# Designing a nanobody against Beggiatoa PqqD

The target is coenzyme PQQ synthesis protein D (PqqD) from Beggiatoa.

Target sequence: MTYPNYPKQIAVLSQQIDQEVVLHDPRTGKVYMLNPTASLIWSLCDGAHSTMDIVDTLQAQFRQTPDSLLITVEKTIAELTEYGLIQSAI

Starting nanobody, numbered sequentially rather than by an antibody scheme: QVQLQESGGGLVQAGGSLRLSCAASEHYDSIDAAGWFRQAPGKEREFVAAIGSGGSLTYYADSVKGRFTISRDNAKRTQYLQMSSLKPEDTAVYYCAAARGIKVVTEPEDYDYWGQGTQVTVSS

Here is the predicted structure of the unmutated complex.
Amino acid sequence: MTYPNYPKQIAVLSQQIDQEVVLHDPRTGKVYMLNPTASLIWSLCDGAHSTMDIVDTLQAQFRQTPDSLLITVEKTIAELTEYGLIQSAI
Amino acid sequence: QVQLQESGGGLVQAGGSLRLSCAASEHYDSIDAAGWFRQAPGKEREFVAAIGSGGSLTYYADSVKGRFTISRDNAKRTQYLQMSSLKPEDTAVYYCAAARGIKVVTEPEDYDYWGQGTQVTVSS
Repeated sequence: MTYPNYPKQIAVLSQQIDQEVVLHDPRTGKVYMLNPTASLIWSLCDGAHSTMDIVDTLQAQFRQTPDSLLITVEKTIAELTEYGLIQSAI
Repeated sequence: QVQLQESGGGLVQAGGSLRLSCAASEHYDSIDAAGWFRQAPGKEREFVAAIGSGGSLTYYADSVKGRFTISRDNAKRTQYLQMSSLKPEDTAVYYCAAARGIKVVTEPEDYDYWGQGTQVTVSS
């Protein structure tokens, strides 16, 4: 996985309806839809949460095992990073 | 392994309405984004509308906003495009599409599954 230890979102335009988010990247004009799990992970990508901090937060709301949530969180952050939606590590 | 099949296309006069349906096979409940695209002869496939997994978050191309409504019924494994106030420039083959994960919903190459298309022809 090639993503920062404390992922931080770039500046984007966002709109949330229920538990889902649409992101407008002003740099590229691309539009992304995030499902409820990805939307929550995205909201925690503030530069102050590690991957495990994010897993711990999700575990309070979901019944999945910590290992299963870690796989999901890592995959989601990797996808966001690949799209350029996560700031480069410092 | 999601299979998609459109229906409901046809010939309609300008100002008229049509509802397109897209029936999906099993595993549709894992689809995160559902979309509709269209392609007129000699043109590239263009984005029409997308809807999120919950059925509430929608996004529309400017050319159809206010006239078209996308909807999704996960229990019936079906997505719909309600088209109203149709114009001759809406004439195209309409395709339903579906994607898993985080995708650029306006880009056809980001969708994982596609239907075969249904023709919509709007006469003046």

All structures and effects on binding here are a computer model's presumably reasonable guesses, not measurements.

1. How do V105L and D110E, both in the binder's CDR3 loop, affect the thermodynamic favourability of binding? Prediction: It goes up. Leu105 keeps the backbone hydrogen bond to target Val31 and the packing on target Met33, though some packing on both is lost overall. Glu110 retains the hydrogen bond to target Tyr83, and its longer side chain also rests against that residue. Either replacement could be responsible. This mutant becomes the template, the best design so far, on which new mutants are built.

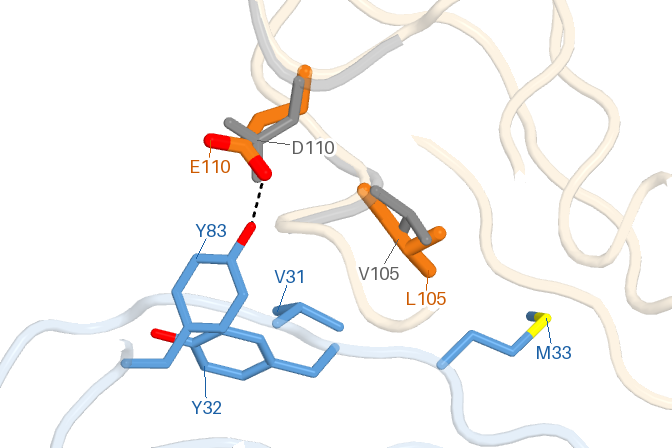
V105L and D110E beside target Val31, Tyr32, Met33 and Tyr83, with old side chains gray, new ones orange and target residues blue. In every panel, a dashed line is a polar contact in that particular model; the discussion ignores those that don't recur across predictions.

2. Is S53G with E107D affinity-enhancing, affinity-reducing or affinity-neutral? Prediction: Affinity-neutral. In CDR2, Gly53 gives up serine's side-chain hydrogen bond to target Glu20 but keeps the backbone one. In CDR3, Asp107 only grazes target Lys30. The hydroxyl at 53 seems dispensable here, and the template stays.

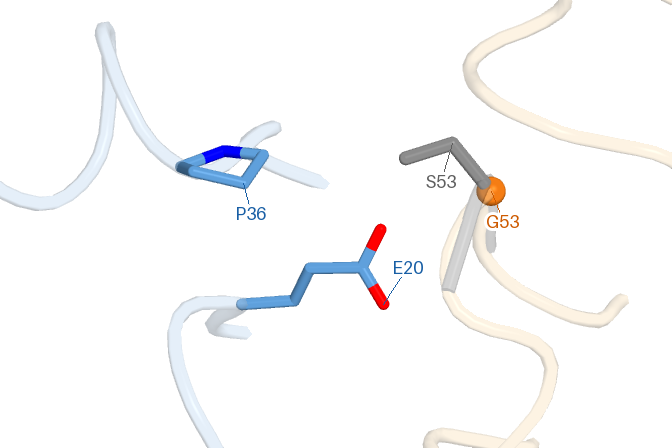
S53G beside target Glu20 and Pro36.

3. Do G52L, G55D, S56L and Y59D render the binder less effective at binding the target? Prediction: Yes, far less effective. The model cannot settle on a bound arrangement. In the template, Tyr59 lies against target His24 and Val31, packing that a small, charged aspartate would probably not supply. The other CDR2 replacements may share the blame.

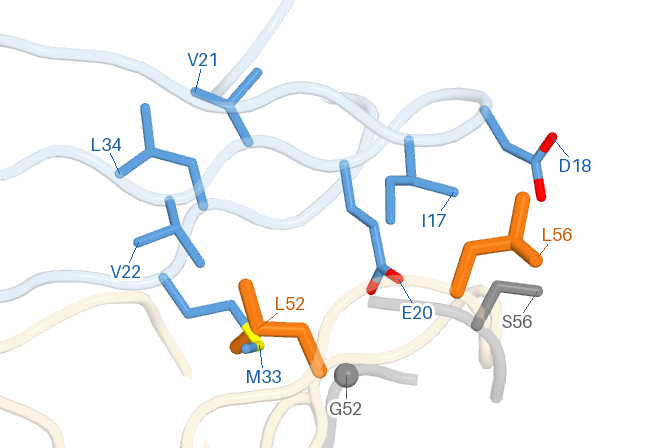
S56L and G52L overlaid on the template's pose, near target Ile17, Asp18, Glu20 and Met33.

4. Is the G52A, S53R, Y59D, I102L mutant going to bind the target worse? Prediction: Yes, much worse. Again no reliable complex emerges. Besides losing Tyr59, the binder changes shape at Ile102, which nestles in a hydrophobic patch formed by target Tyr32, Leu34, Ala38, Leu80 and Tyr83. Even an isomer might fit differently there, but its effect cannot be separated from the others.

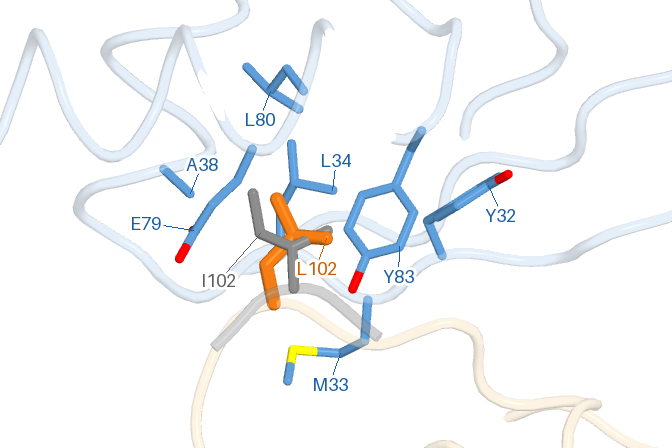
I102L among target Tyr32, Leu34, Ala38, Leu80 and Tyr83.

5. Does the D32Q, S56D, E107N mutant show enhanced affinity over the template? Prediction: No, greatly diminished. In CDR1, Gln32 still touches target Asn35 but lacks aspartate's hydrogen bond to it. Asp56 puts a negative charge beside target Asp18, where repulsion is likely. Binder residue 107 has no lasting contact before or after.

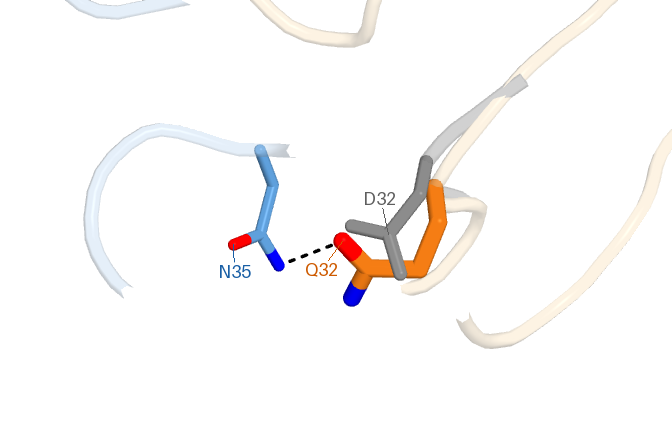
D32Q beside target Asn35.

6. What do G52L, I102V and E107R do to the favourability of binding? Prediction: It goes down sharply. The binder cannot be placed with confidence, so explanations are tentative. Leu52 may crowd target Glu20 and Met33, Val102 offers less side chain to the hydrophobic patch, and Arg107 may be repelled by target Lys30.

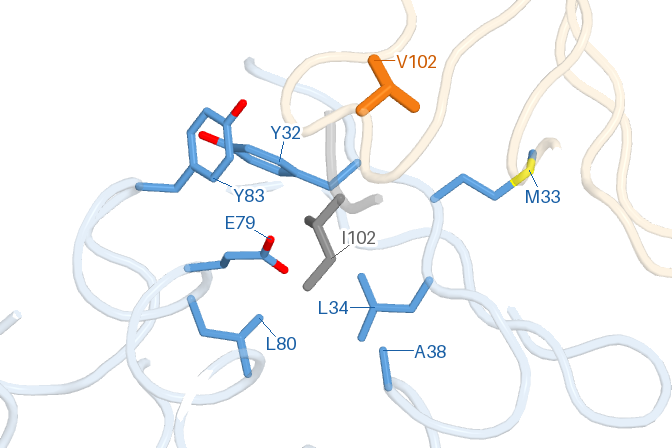
I102V overlaid on the template's pose, among target Tyr32, Leu34, Leu80 and Tyr83.

7. How would you categorise V104P with D112A: enhancing, reducing or neutral for affinity? Prediction: Neutral. Pro104 sits against target Lys30, Tyr32 and Tyr83 as valine does, and binder residue 112 stays out of contact. Nearby gains and losses may cancel: binder Leu105 gains packing on target Val31 and Tyr32, while binder Ile102 trades target Tyr83 for Glu79. The template is unchanged.

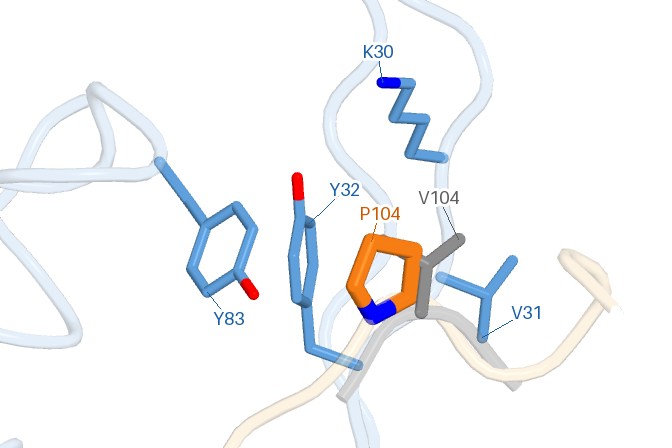
V104P beside target Lys30, Val31, Tyr32 and Tyr83.

8. Do S56N and G101E make the binder less effective? Prediction: Yes, much less effective. Asn56 gains a hydrogen bond to target Asp18, and Glu101 a salt bridge to target Lys75. However, Glu101 also lies near the like charge of target Glu79. That repulsion, or the loss of glycine's backbone freedom, may outweigh the new bonds.

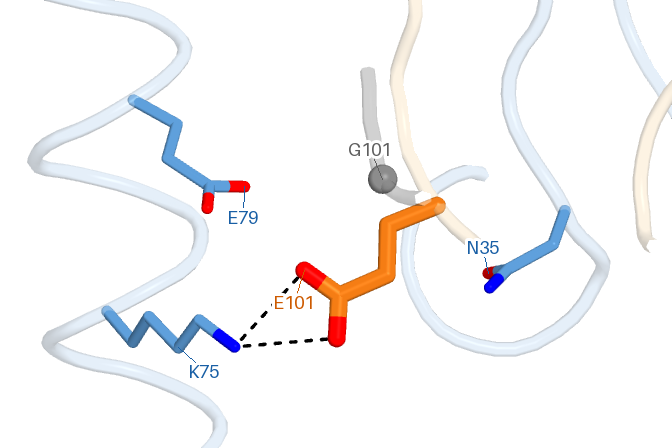
G101E near target Asn35, Lys75 and Glu79.

9. Will the G52E, G101A, I102R, L105E mutant bind worse? Prediction: Yes, far worse. No dependable binding mode is found. Ile102 and Leu105, which cover hydrophobic target residues, both become charged, and burying charge is costly. Glu52 would also bring an acid toward target Glu20.

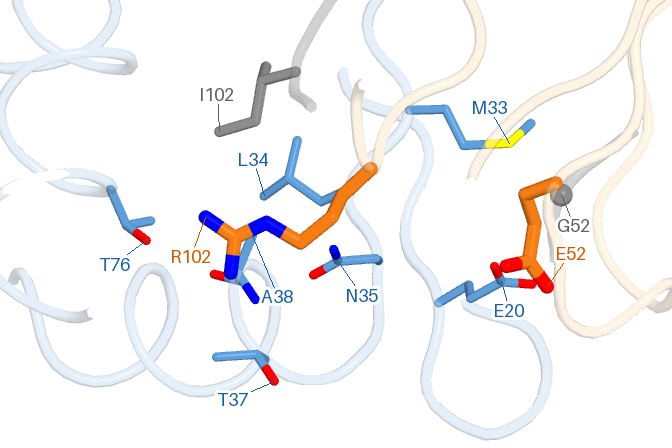
I102R and G52E overlaid on the template's pose, near target Glu20, Met33, Leu34 and Ala38.

10. Does the I51G, G101K mutant have higher affinity than the template? Prediction: No, much lower. Both positions lose a faint contact with target Met33. Binder Lys103 gains bonds to target Met33 and Glu79, but binder Asp32 lets go of target Asn35, and binder Ser53 loses its backbone bond to target Glu20. Such scattered changes suggest that the loops shift.

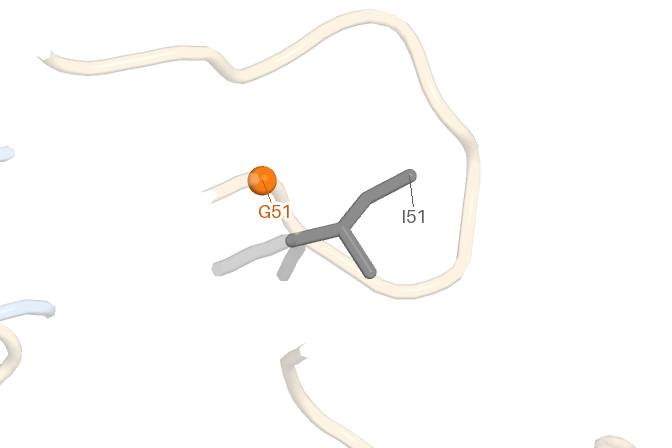
I51G, with no target residue near enough to draw.

11. How does the favourability of binding respond to D32L, V104E, L105M and E107Q? Prediction: It falls steeply. Met105 spreads across target Val22, Val31, Tyr32 and Met33, and Glu104 bonds to the backbone of target Val31. Yet Glu104 no longer touches target Tyr83, and Leu32 loses target Asn35 entirely. These losses may matter more than the added contacts.

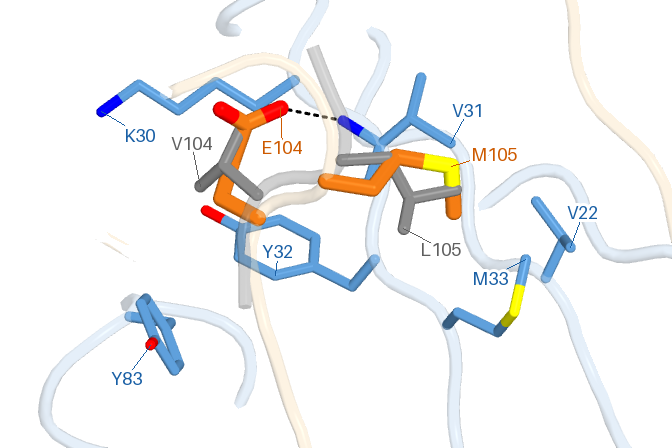
V104E and L105M beside target Val22, Lys30, Val31, Tyr32, Met33 and Tyr83.

12. Are G52S, V104P and E107D together affinity-enhancing, affinity-reducing or affinity-neutral? Prediction: Affinity-enhancing. Ser52 adds a hydrogen bond to target Glu20, Asp107 forms a salt bridge with target Lys30, and Pro104 preserves valine's packing. Binder Ser56 also engages target Ile17 and Glu20. Since V104P and E107D each appear in an earlier neutral mutant, Ser52 or the combination is the likelier cause. This mutant becomes the template.

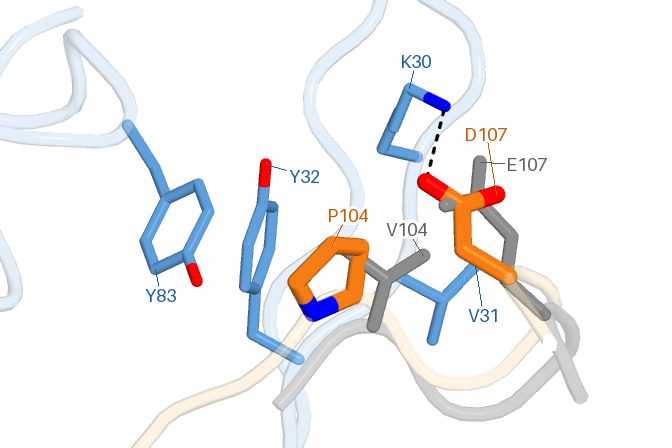
V104P and E107D beside target Lys30, Val31, Tyr32 and Tyr83.

13. Do L57I, Y59S, G101D and P104T leave the binder less effective? Prediction: Yes, far less effective. The modelled complex is too uncertain to read. Ser59 lacks the ring that meets target His24 and Val31, and Asp101 would put an acid near target Glu79, echoing mutant 8. Neither cause is isolated.

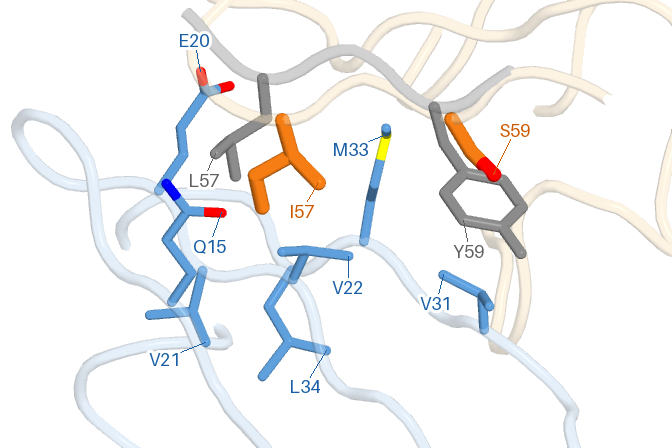
L57I and Y59S overlaid on the template's pose, near target Glu20, Val21, Val22, Val31 and Met33.

14. Is the S53T, L57V, Y59R, P104D mutant going to bind worse? Prediction: Yes, much worse. It too has no trustworthy placement. Val57 may be too short to cover target Ile17, Glu20, Val21 and Val22 as leucine does, while Arg59 and Asp104 put charges where the template packs uncharged rings.

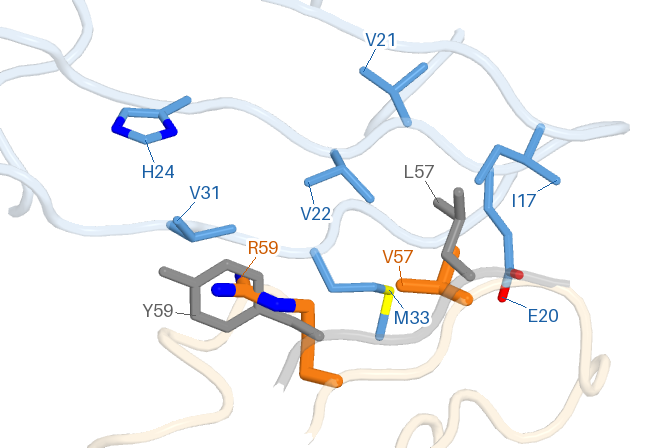
L57V and Y59R near target Ile17, Val21, Val22, His24 and Val31.

15. Does the S53G, L57I mutant show enhanced affinity over the template? Prediction: No, comparable. Ile57 keeps leucine's contacts and also reaches target Met33, while Gly53 loses its hydrogen bonding to target Glu20. The effects may offset each other, or both may be small. The template stays.

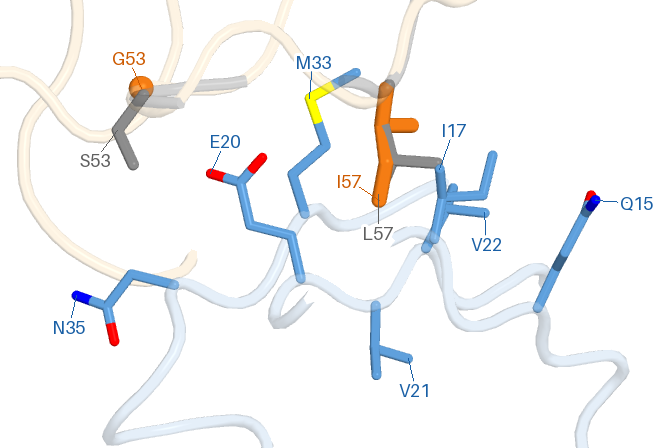
L57I and S53G near target Ile17, Glu20, Val21, Val22 and Met33.

16. How is the favourability of binding affected by A33I, G54R, G55L and L57I? Prediction: It goes up. Arg54 keeps the backbone bond to target Glu20 and lays its side chain against that residue and target Pro36, where positive charge plausibly suits the acidic loop. Ile57 again reaches target Met33. Binder Ile33 and Leu55 make little or no contact, though indirect effects are possible. All four replacements enter the template.

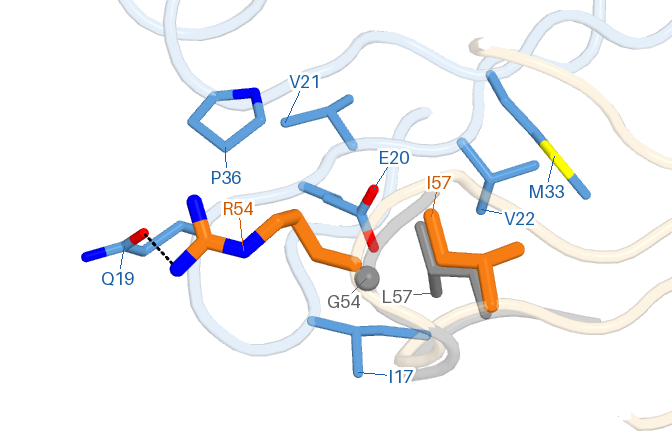
L57I and G54R near target Ile17, Glu20, Val22, Met33 and Pro36.

17. Would you class A34M, S53G and R54S together as affinity-enhancing, affinity-reducing or affinity-neutral? Prediction: Affinity-reducing. Ser54 bonds to target Glu20 but lacks arginine's packing, Gly53 loses contact, and binder Ser56 gives up bonds to target Ile17 and Glu20. Binder Met34 makes no steady contact. Because earlier mutants tolerate S53G, losing Arg54 is a plausible cause, though not an isolated one.

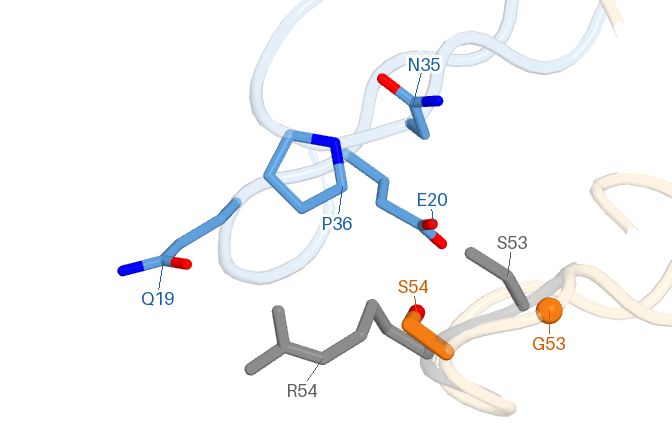
R54S and S53G near target Gln19, Glu20, Asn35 and Pro36.

18. Do I51V, P104G and L105I render the binder less effective? Prediction: Yes, less effective. Val51 and Ile105 reproduce their predecessors' contacts. Gly104, however, only brushes the target, whereas proline presses on its Lys30, Tyr32 and Tyr83. Lost packing and a looser loop are the likeliest explanation.

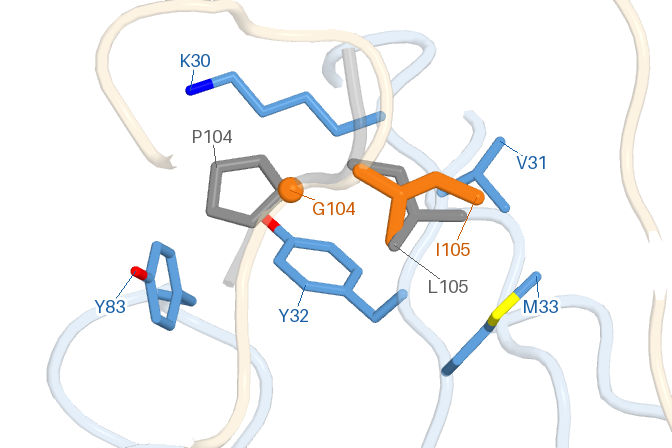
L105I and P104G beside target Lys30, Val31, Tyr32, Met33 and Tyr83.

19. Will the S52N, T58F, P104E mutant bind the target worse? Prediction: Yes, far worse. The model finds no convincing complex. Asn52 may not fit where serine bonds to target Glu20, Phe58 adds bulk near target Met33, and Glu104 brings charge against target Tyr32 and Tyr83. Any of these could contribute.

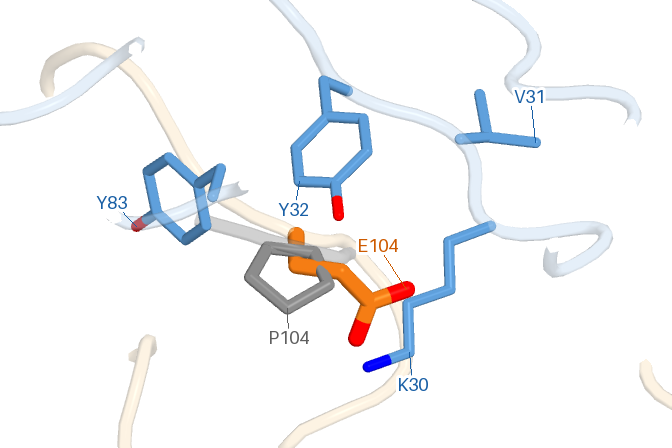
P104E beside target Lys30, Val31, Tyr32 and Tyr83.

The best design overall is mutant 16, which has a confidently modelled interface and is predicted to bind far better than the starting nanobody. It carries A33I, G52S, G54R, G55L, L57I, V104P, L105 from V105L, E107D and D110E.

Final sequence: QVQLQESGGGLVQAGGSLRLSCAASEHYDSIDIAGWFRQAPGKEREFVAAISSRLSITYYADSVKGRFTISRDNAKRTQYLQMSSLKPEDTAVYYCAAARGIKPLTDPEEYDYWGQGTQVTVSS

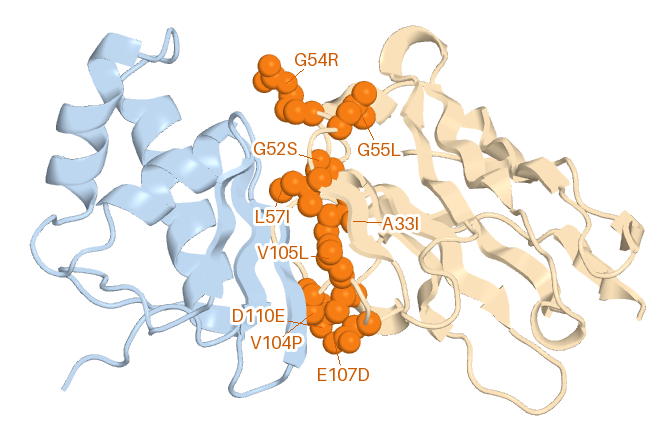
The whole final complex, with the target pale blue, the binder pale orange and side chains that differ from the start as orange spheres.

What does PqqD want from a binder? The predictions favour hydrophobic packing on its strands and adjoining helices. Binder Ile57 covers target Ile17, Val21, Val22 and Met33, and binder Tyr59 rests on target Val31. In CDR3, Ile102 meets target Tyr32, Leu34 and Leu80, proline or valine at 104 lies against target Tyr32 and Tyr83, and Leu105 covers target Met33 while pairing its backbone with target Val31.

Around this core, they favour matched polar partners. Binder Ser52, Ser53, Arg54 and Ser56 surround target Glu20 with hydrogen bonds. The binder's acidic Asp32, Asp107 and Glu110 engage target Asn35, Lys30 and Tyr83, respectively.

They disfavour acids near target Asp18 or Glu79, charges at the binder's hydrophobic positions, and glycine at 104. Every mutant that replaces binder Asp32, Tyr59, Gly101 or Ile102, or has anything but glycine or serine at 52, is predicted to bind far worse. These replacements always come with others, so they are cautions rather than proof about any single residue.